# Tuning a helical minibinder against a Thermofilaceae thioredoxin domain-containing protein

Target, a thioredoxin domain-containing protein from Thermofilaceae: MGVRCVPTVILFKAAHRYIFWCLEVGLLDVSVEQAENYLRSMRVVVLDFYAEWCIPCKAVEEVLDQVSKAFRSSTDVAFLRIDVDRDKRAVERFEVYGLPTVIVFQKGLEVRRFTGVPRNFAIELARLIKSLS

Starting binder, 88 residues: PSERAERILERMMRIMERMRRILERMNRIAVRMLERILDEDERRRRGGGGGDEERRAIREVNRLIAGQTVIKMQMEALRKRAIKIENQ

This is the structural model for those sequences.
């Protein structure tokens, strides 16, 4: 997992100032094809489906960000997300019928599917990943 | 931008930086608590289930993550507003 900077550029016309924020992010943006590659190579994959207009997706992504950091030393676990508006193949390929959706795979096979924002999602997801590792 | 707009933008930038520092602290605490819960699970591997202490820790993790979500949304809204003011 890596660090992603979310730059914010604010230009004062007279002075040209740039402001950057770097937020540590454990989720990797992928296409369907890239996700398939991870499914073939990683023991555990957590795959988040989202869209920019989906407000509840933001809460799910914060949970995923925290959980991914708890597993940052694990080399067998990948945390991925697909923007369903950017990659339209996602809905059909993974049978995603609503947002938010998070699917957990073990050795390429779906073992759990979360829809909406489950109660105690962070700890339930963390315990699941630990049990599959 | 006018002198007034520049003062507004500077104040907004200071607020966002303060919010960023709060987020970093909340993040470290939440991750540490998750790790602790998972470690306790390993040590207690017999039927699971904690007492009041575990329930409080889980609630606090939930609260921290919910707070981080709200703060990130507020920062994004503030960032968009600052860009609008700068472009005027």

The binder lays two helices across the target. The site includes a target helix bearing Glu62, Gln66, Lys69 and Ala70, a neighboring helix bearing Ile123 and Arg127, and loop residues such as Phe12 and Trp21. All structures and binding effects here are computed, with no laboratory measurement behind them.

Each trial makes replacements in the parent sequence, the best design up to that point, and is compared with it.

## 1. What does R20F+N27Y+I65Y+Q68E do?

Result: The variant is predicted to bind far worse, with no reliable placement on the target. In the parent, binder Asn27 and Gln68 hydrogen-bond to target Gln66, and binder Ile65 rests against Glu62, Val63 and Gln66. Two tyrosines may crowd this patch, while Glu68 puts negative charge near target Glu62.

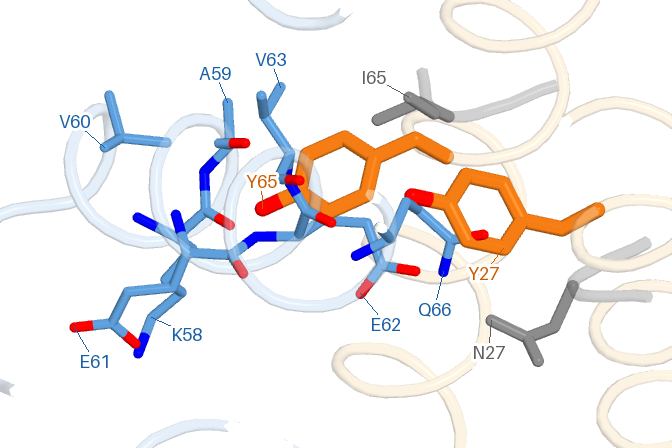
I65Y and N27Y overlaid on the parent pose near target Glu62, Val63 and Gln66, with old side chains gray, new ones orange and target residues blue. These views use one predicted model apiece and draw its polar contacts as dashes; the text follows the consensus of the predictions, so the two can differ.

## 2. How does M16Y+E42P+K72P+Q88S fare?

Result: It is much less likely to bind, by the model, and has no dependable pose. Binder Lys72 gives up its salt bridge to target Glu62, and binder Met16, which lies against target Trp21, becomes bulkier. Prolines disrupt backbone hydrogen bonding, so placing one in each helix is a plausible cause.

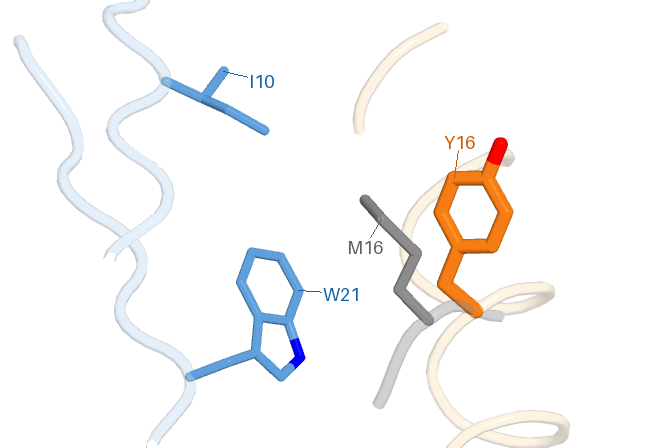
M16Y overlaid on the parent pose beside target Ile10 and Trp21.

## 3. What follows from I65Q+R79Y?

Result: The pair is predicted to diminish binding sharply. Binder Gln65 hydrogen-bonds to target Gln66 but loses isoleucine's contact with Glu62, and binder residue 79 moves from target Thr8 to Val6. Binder Met16 also leaves target Trp21. A new hydrogen bond may be poor compensation for lost nonpolar packing.

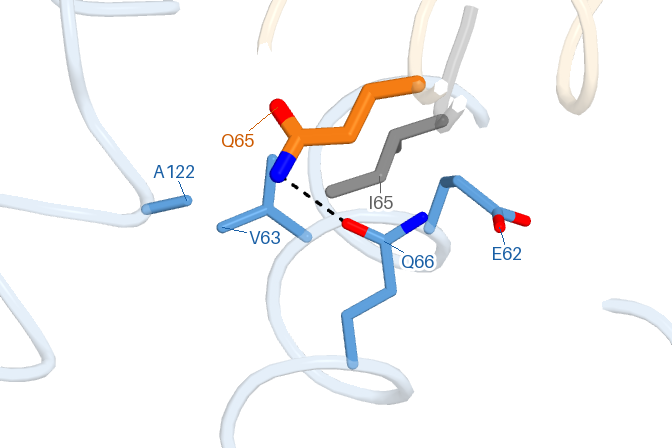
I65Q among target Glu62, Val63, Gln66 and Ala122.

## 4. What is the effect of L9M+A30R+L34W+E86N?

Result: Predicted binding is far worse, and the model cannot settle on a complex. Binder Leu34 normally sits between the target helices, touching Gln66, Val67, Ala122 and Ile123. Tryptophan may be too large there, particularly with a long arginine one turn away at binder position 30.

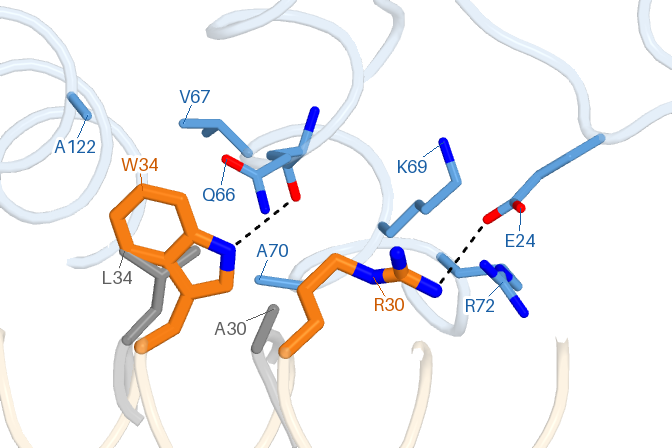
L34W and A30R near target Gln66, Val67, Ala70 and Ala122.

## 5. Does R79M+E86A change anything?

Result: The variant is predicted to bind about as well as the parent, which is retained. Binder Ala86 loses glutamate's hydrogen bonds to the backbone of target Phe12 and Lys13, and binder Met79 trades target Thr8 for Val6. Those bonds look dispensable, though a new salt bridge from binder Glu76 to target Lys58 could offset their loss.

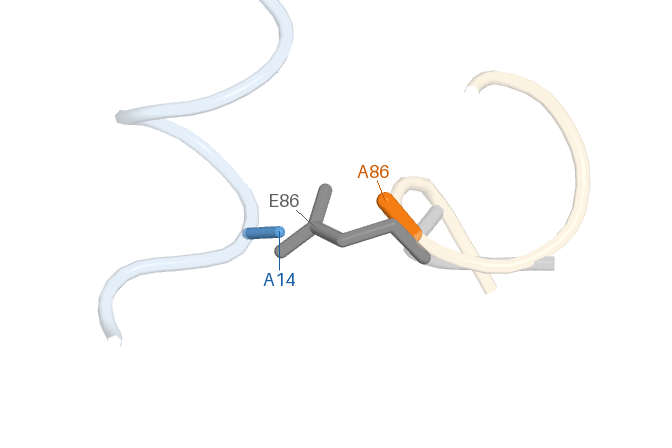
E86A near target Ala14, with the old binder overlaid on the new pose.

## 6. What happens with M16F+L34F+M73N+Q88N?

Result: These replacements are predicted to diminish binding greatly. Binder Phe34 keeps leucine's partners and adds target Ala70 and Ala126, but the pose shifts. Binder Asn27 loses its hydrogen bonds to target Gln66 and Lys69, and binder Asn73 drops methionine's contact with Lys58. The larger ring may gain local contact by displacing the rest of the interface.

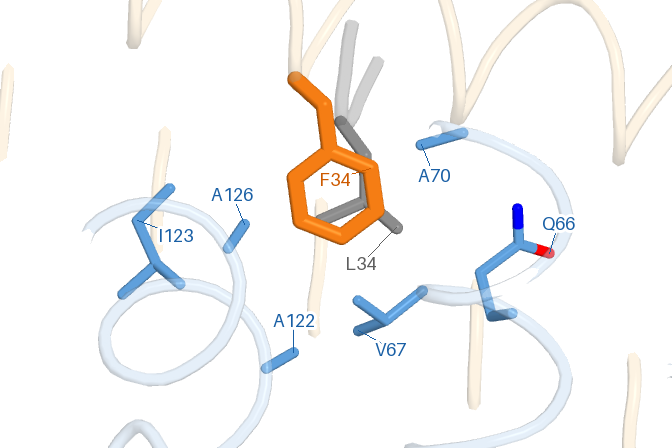
L34F among target Gln66, Val67, Ala70, Ala122, Ile123 and Ala126.

## 7. Where does L9I+K72L+R79N+E86V lead?

Result: By the model, this variant is far less likely to bind. Binder Leu72 cannot form lysine's salt bridge and only grazes target Glu62, while binder Ile9 leaves target Phe12. Binder Asn79 gains hydrogen bonds to target Pro7 and Thr8, and binder Val86 reaches Val9 and His16, but these peripheral gains apparently fall short.

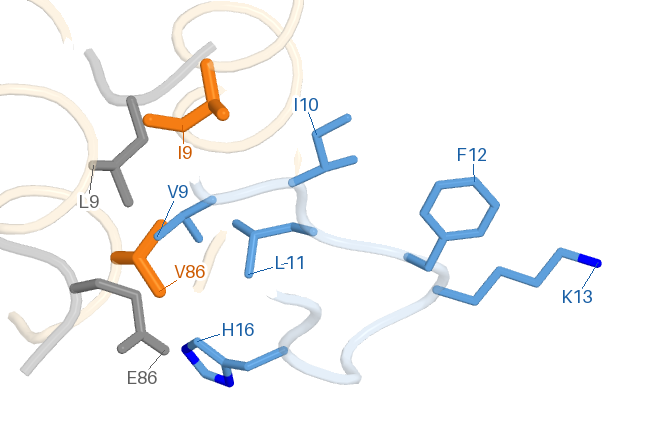
E86V and L9I beside target Val9, Ile10, Leu11, Phe12, Lys13 and His16.

## 8. How does M16L+N27W+E54D+K72L compare?

Result: It is predicted to bind much worse. Binder Trp27 lies against target Asp65, Gln66 and Lys69 without asparagine's hydrogen bonds, and binder Leu16 leaves target Trp21. Binder Asp54 keeps the salt bridge to target Arg127, but binder Leu72 again forfeits the one to Glu62. Nonpolar packing seems a weak substitute along this polar face.

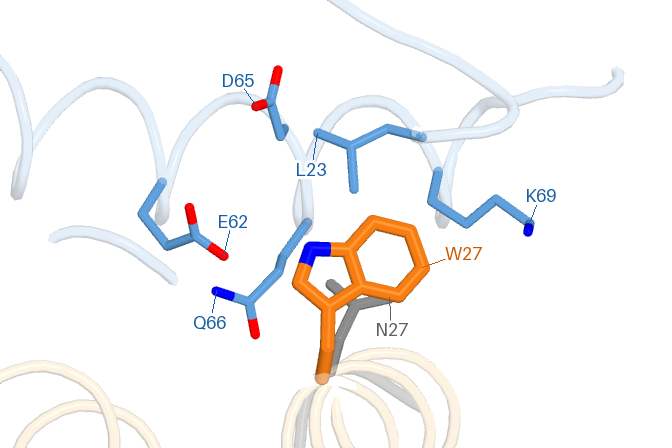
N27W near target Glu62, Asp65, Gln66 and Lys69.

## 9. What comes of A30I+L34D+E35M+E86D?

Result: The set is predicted to diminish binding severely, leaving no trustworthy pose. Aspartate at binder position 34 puts a charge where leucine meets target Val67, Ala122 and Ile123. Burying it would be costly, making it the leading suspect among the four replacements.

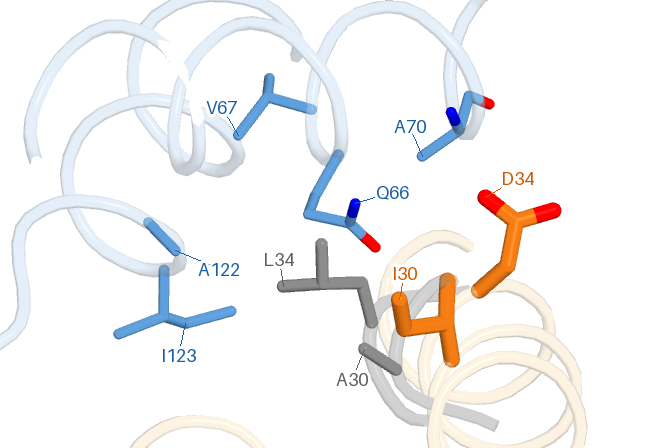
L34D and A30I overlaid on the parent pose near target Gln66, Val67, Ala122 and Ile123.

## 10. What about M13L+E86A?

Result: Predicted binding is essentially unchanged, and the parent stays. Binder Leu13 keeps methionine's contact with target Ile19 but not Phe12, while binder Ala86 merely brushes target Ile10 and Leu11. As in trial 5, Glu86 appears optional.

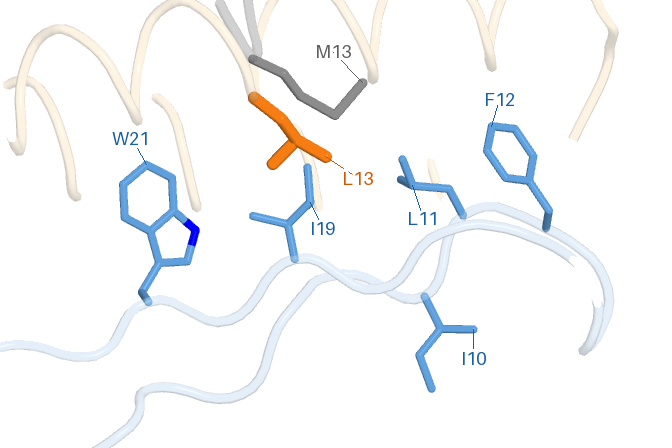
M13L near target Phe12, Ile19 and Trp21.

## 11. What does E6P+N62Q+I65L+K72A do?

Result: The variant is far less likely to bind, by the model, which finds no convincing arrangement. Alanine removes binder Lys72's salt bridge, and proline enters the first helix. Even the conservative replacements could matter, since glutamine lengthens the binder side chain that hydrogen-bonds to target Asn120, and leucine reshapes the one against target Val63.

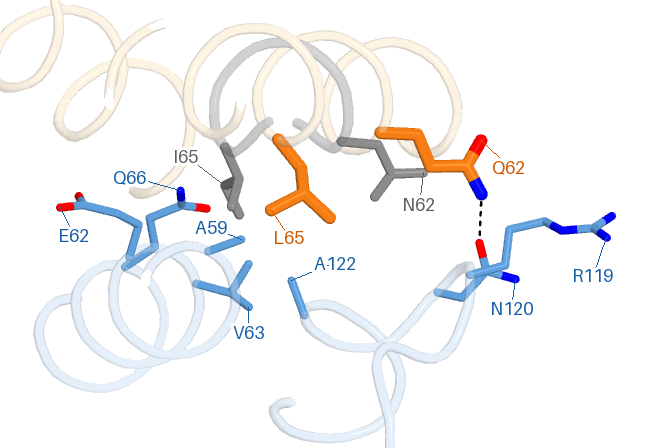
I65L and N62Q near target Glu62, Val63, Gln66 and Asn120.

## 12. How does R32E+L34I+Q68M+M75A fare?

Result: The combination is predicted to boost binding and becomes the parent sequence. Binder Ile34 touches target Gln66 and Ala70, fewer partners than leucine has. Binder Met68 exchanges a hydrogen bond to target Gln66 for packing against it and still touches Glu62. Binder Ala75 keeps contact with target Trp21, and binder position 32 has no lasting contact before or after.

Methionine may cover the nonpolar stems of Glu62 and Gln66 well, but no replacement is tested alone, and the contacts do not clearly explain the gain.

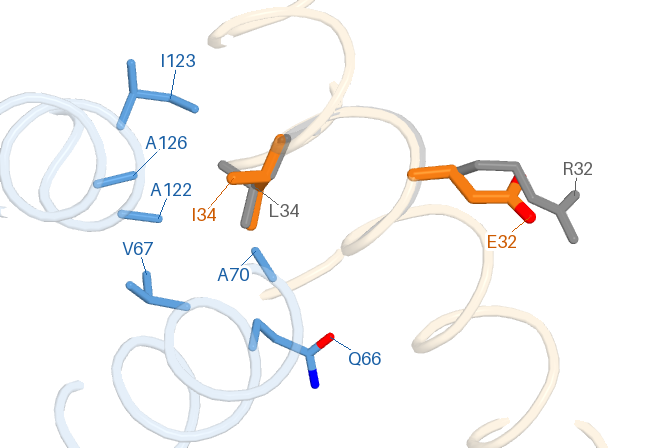
L34I and R32E, with target Gln66, Val67, Ala70 and Ile123.

## 13. What is the effect of R44E+K72P?

Result: The pair is predicted to bind far worse, with no credible pose. Binder Arg44 has no stable target contact, whereas binder Lys72 now forms salt bridges to both target Glu62 and Asp65. Proline probably does the damage by removing that charge and disturbing the second helix.

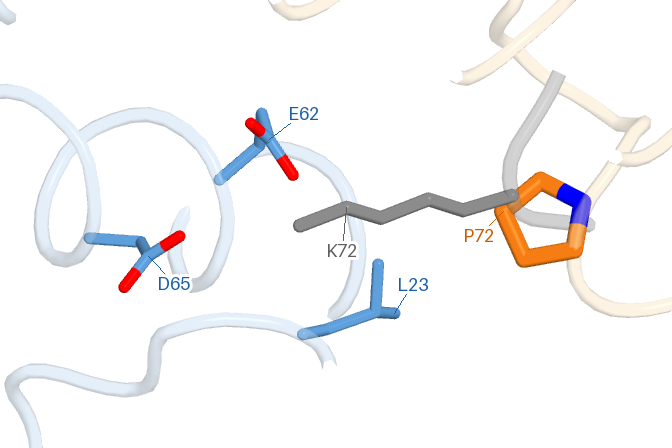
K72P overlaid on the parent pose near target Leu23, Glu62 and Asp65.

## 14. What follows from L9V+I65Y?

Result: Binding is much less likely, by the model, and the placement becomes uncertain. Valine shortens the binder side chain that touches target Phe12. Tyrosine at binder position 65 also features in trial 1, suggesting that its ring does not fit against target Glu62, Val63 and Gln66.

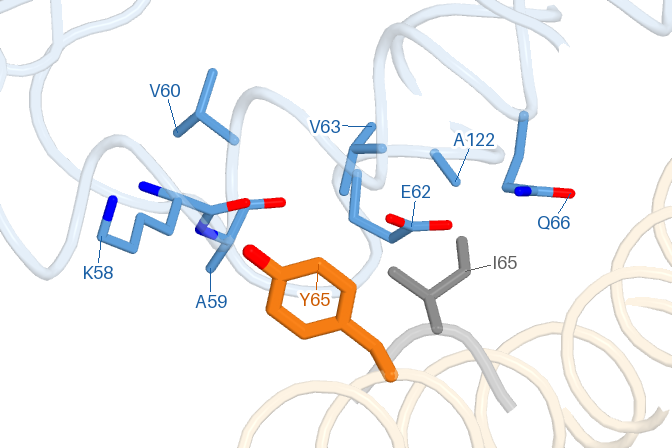
I65Y overlaid on the parent pose near target Ala59, Glu62, Val63 and Gln66.

## 15. What happens with N27S+E54Q?

Result: This variant is predicted to bind better and is carried forward as the parent sequence. Binder Ser27 preserves the hydrogen bonds to target Gln66 and Lys69 with a smaller side chain. Binder Gln54 swaps a salt bridge to target Arg127 for a hydrogen bond. That charge may be unnecessary because binder Asp41 already pairs with Arg127, though either replacement could be responsible for the gain.

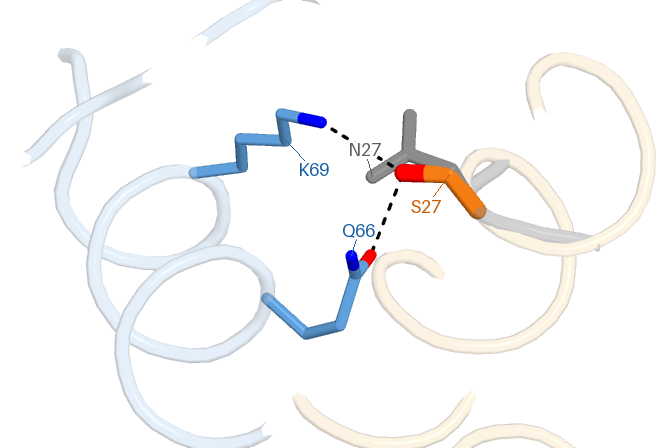
N27S beside target Gln66 and Lys69.

## 16. How does L9F+E24A+E42R+I65A compare?

Result: The replacements are predicted to diminish binding. Binder Phe9 gains packing on target Ile10, Arg17 and Ile19, and binder positions 24 and 42 have little or no contact either way. Binder Ala65 only just reaches target Glu62 and Val63 and loses Gln66, so a gap at the center of the interface is the likeliest explanation.

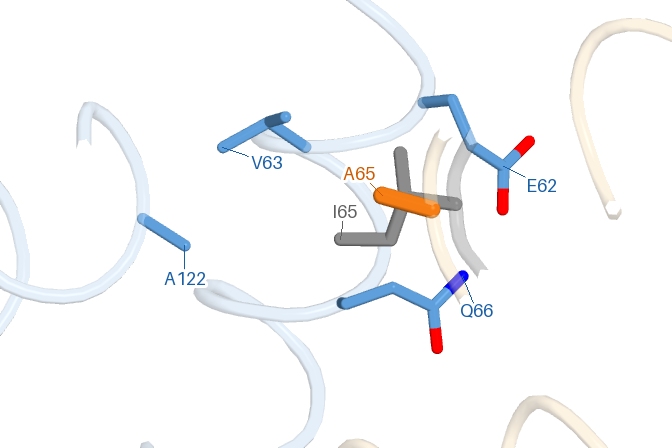
I65A among target Glu62, Val63, Gln66 and Ala122.

## 17. Where does L9F+E24Q+I37L+E86L lead?

Result: The variant is about as likely to bind as the parent, by the model, and is not adopted. Binder Phe9 and Leu86 both meet target Tyr18, and binder Leu37 keeps isoleucine's contact with target Ile123. Binder Ser27 loses its hydrogen bond to target Lys69. Phe9 being tolerated here adds to the suspicion on Ala65 in trial 16.

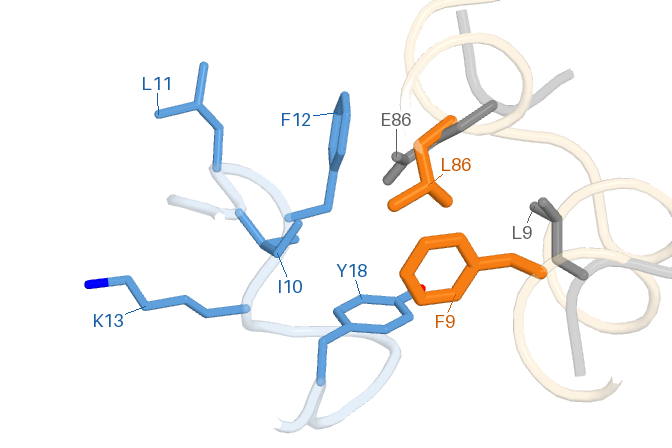
E86L and L9F near target Leu11, Phe12 and Tyr18.

## 18. What comes of M19I+A30S+E35M+L38E?

Result: It is predicted to bind far worse, and no well-defined complex emerges. Glutamate puts a charge where binder Leu38 packs against target Phe71, Ala126 and Arg127. Methionine also removes binder Glu35's salt bridge to target Arg72. Either could loosen this end of the first helix.

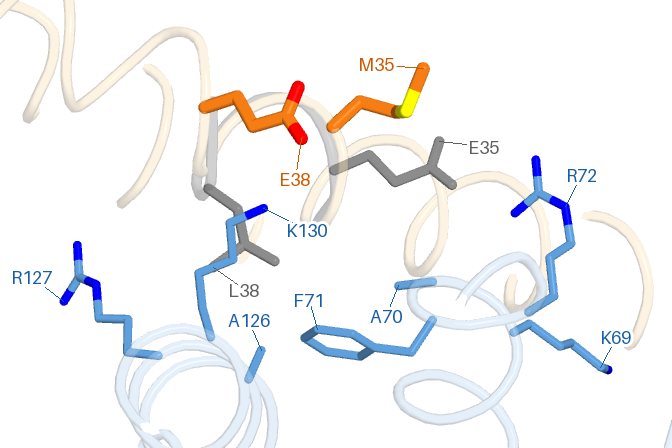
L38E and E35M overlaid on the parent pose near target Phe71, Arg72, Ala126 and Arg127.

## Which design comes out best?

The best design is the one from trial 15, carrying N27S+R32E+L34I+E54Q+Q68M+M75A. It is predicted to bind better than the starting binder, and its interface is modelled with confidence.

Final binder: PSERAERILERMMRIMERMRRILERMSRIAVEMIERILDEDERRRRGGGGGDEQRRAIREVNRLIAGMTVIKMQAEALRKRAIKIENQ

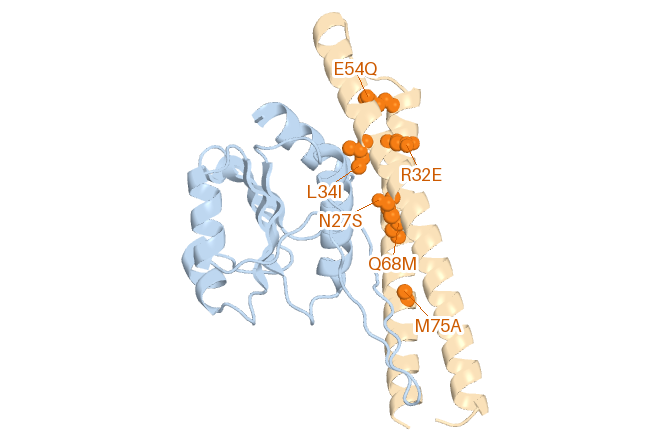
The final complex, with the target pale blue, the binder pale orange and side chains that differ from the start as orange spheres.

## What does this target want from a binder?

The predictions favor medium-sized aliphatic side chains at the center: binder Ile65 against target Val63, Ile34 against Gln66 and Ala70, Leu38 against Phe71 and Ala126, and Met68 across Glu62 and Gln66. Binder Ile37 and Ile58 cover target Ile123, while binder Met16 and Arg20 lie against target Trp21.

Around this core, they favor matched polar partners. Binder Lys72 pairs with target Glu62 and Asp65, binder Glu35 with Arg72, and binder Asp41 and Gln54 with Arg127. A small hydrogen-bonding residue at binder position 27 suits target Gln66 and Lys69. Binder positions 9, 13, 79 and 86 appear more flexible.

The predictions disfavor aromatic rings at binder positions 27, 34 and 65, acidic residues at 34 and 38, an alanine or glutamine at 65, loss of Lys72, and prolines within the helices. Because every trial combines replacements, these preferences are inferences from patterns across variants.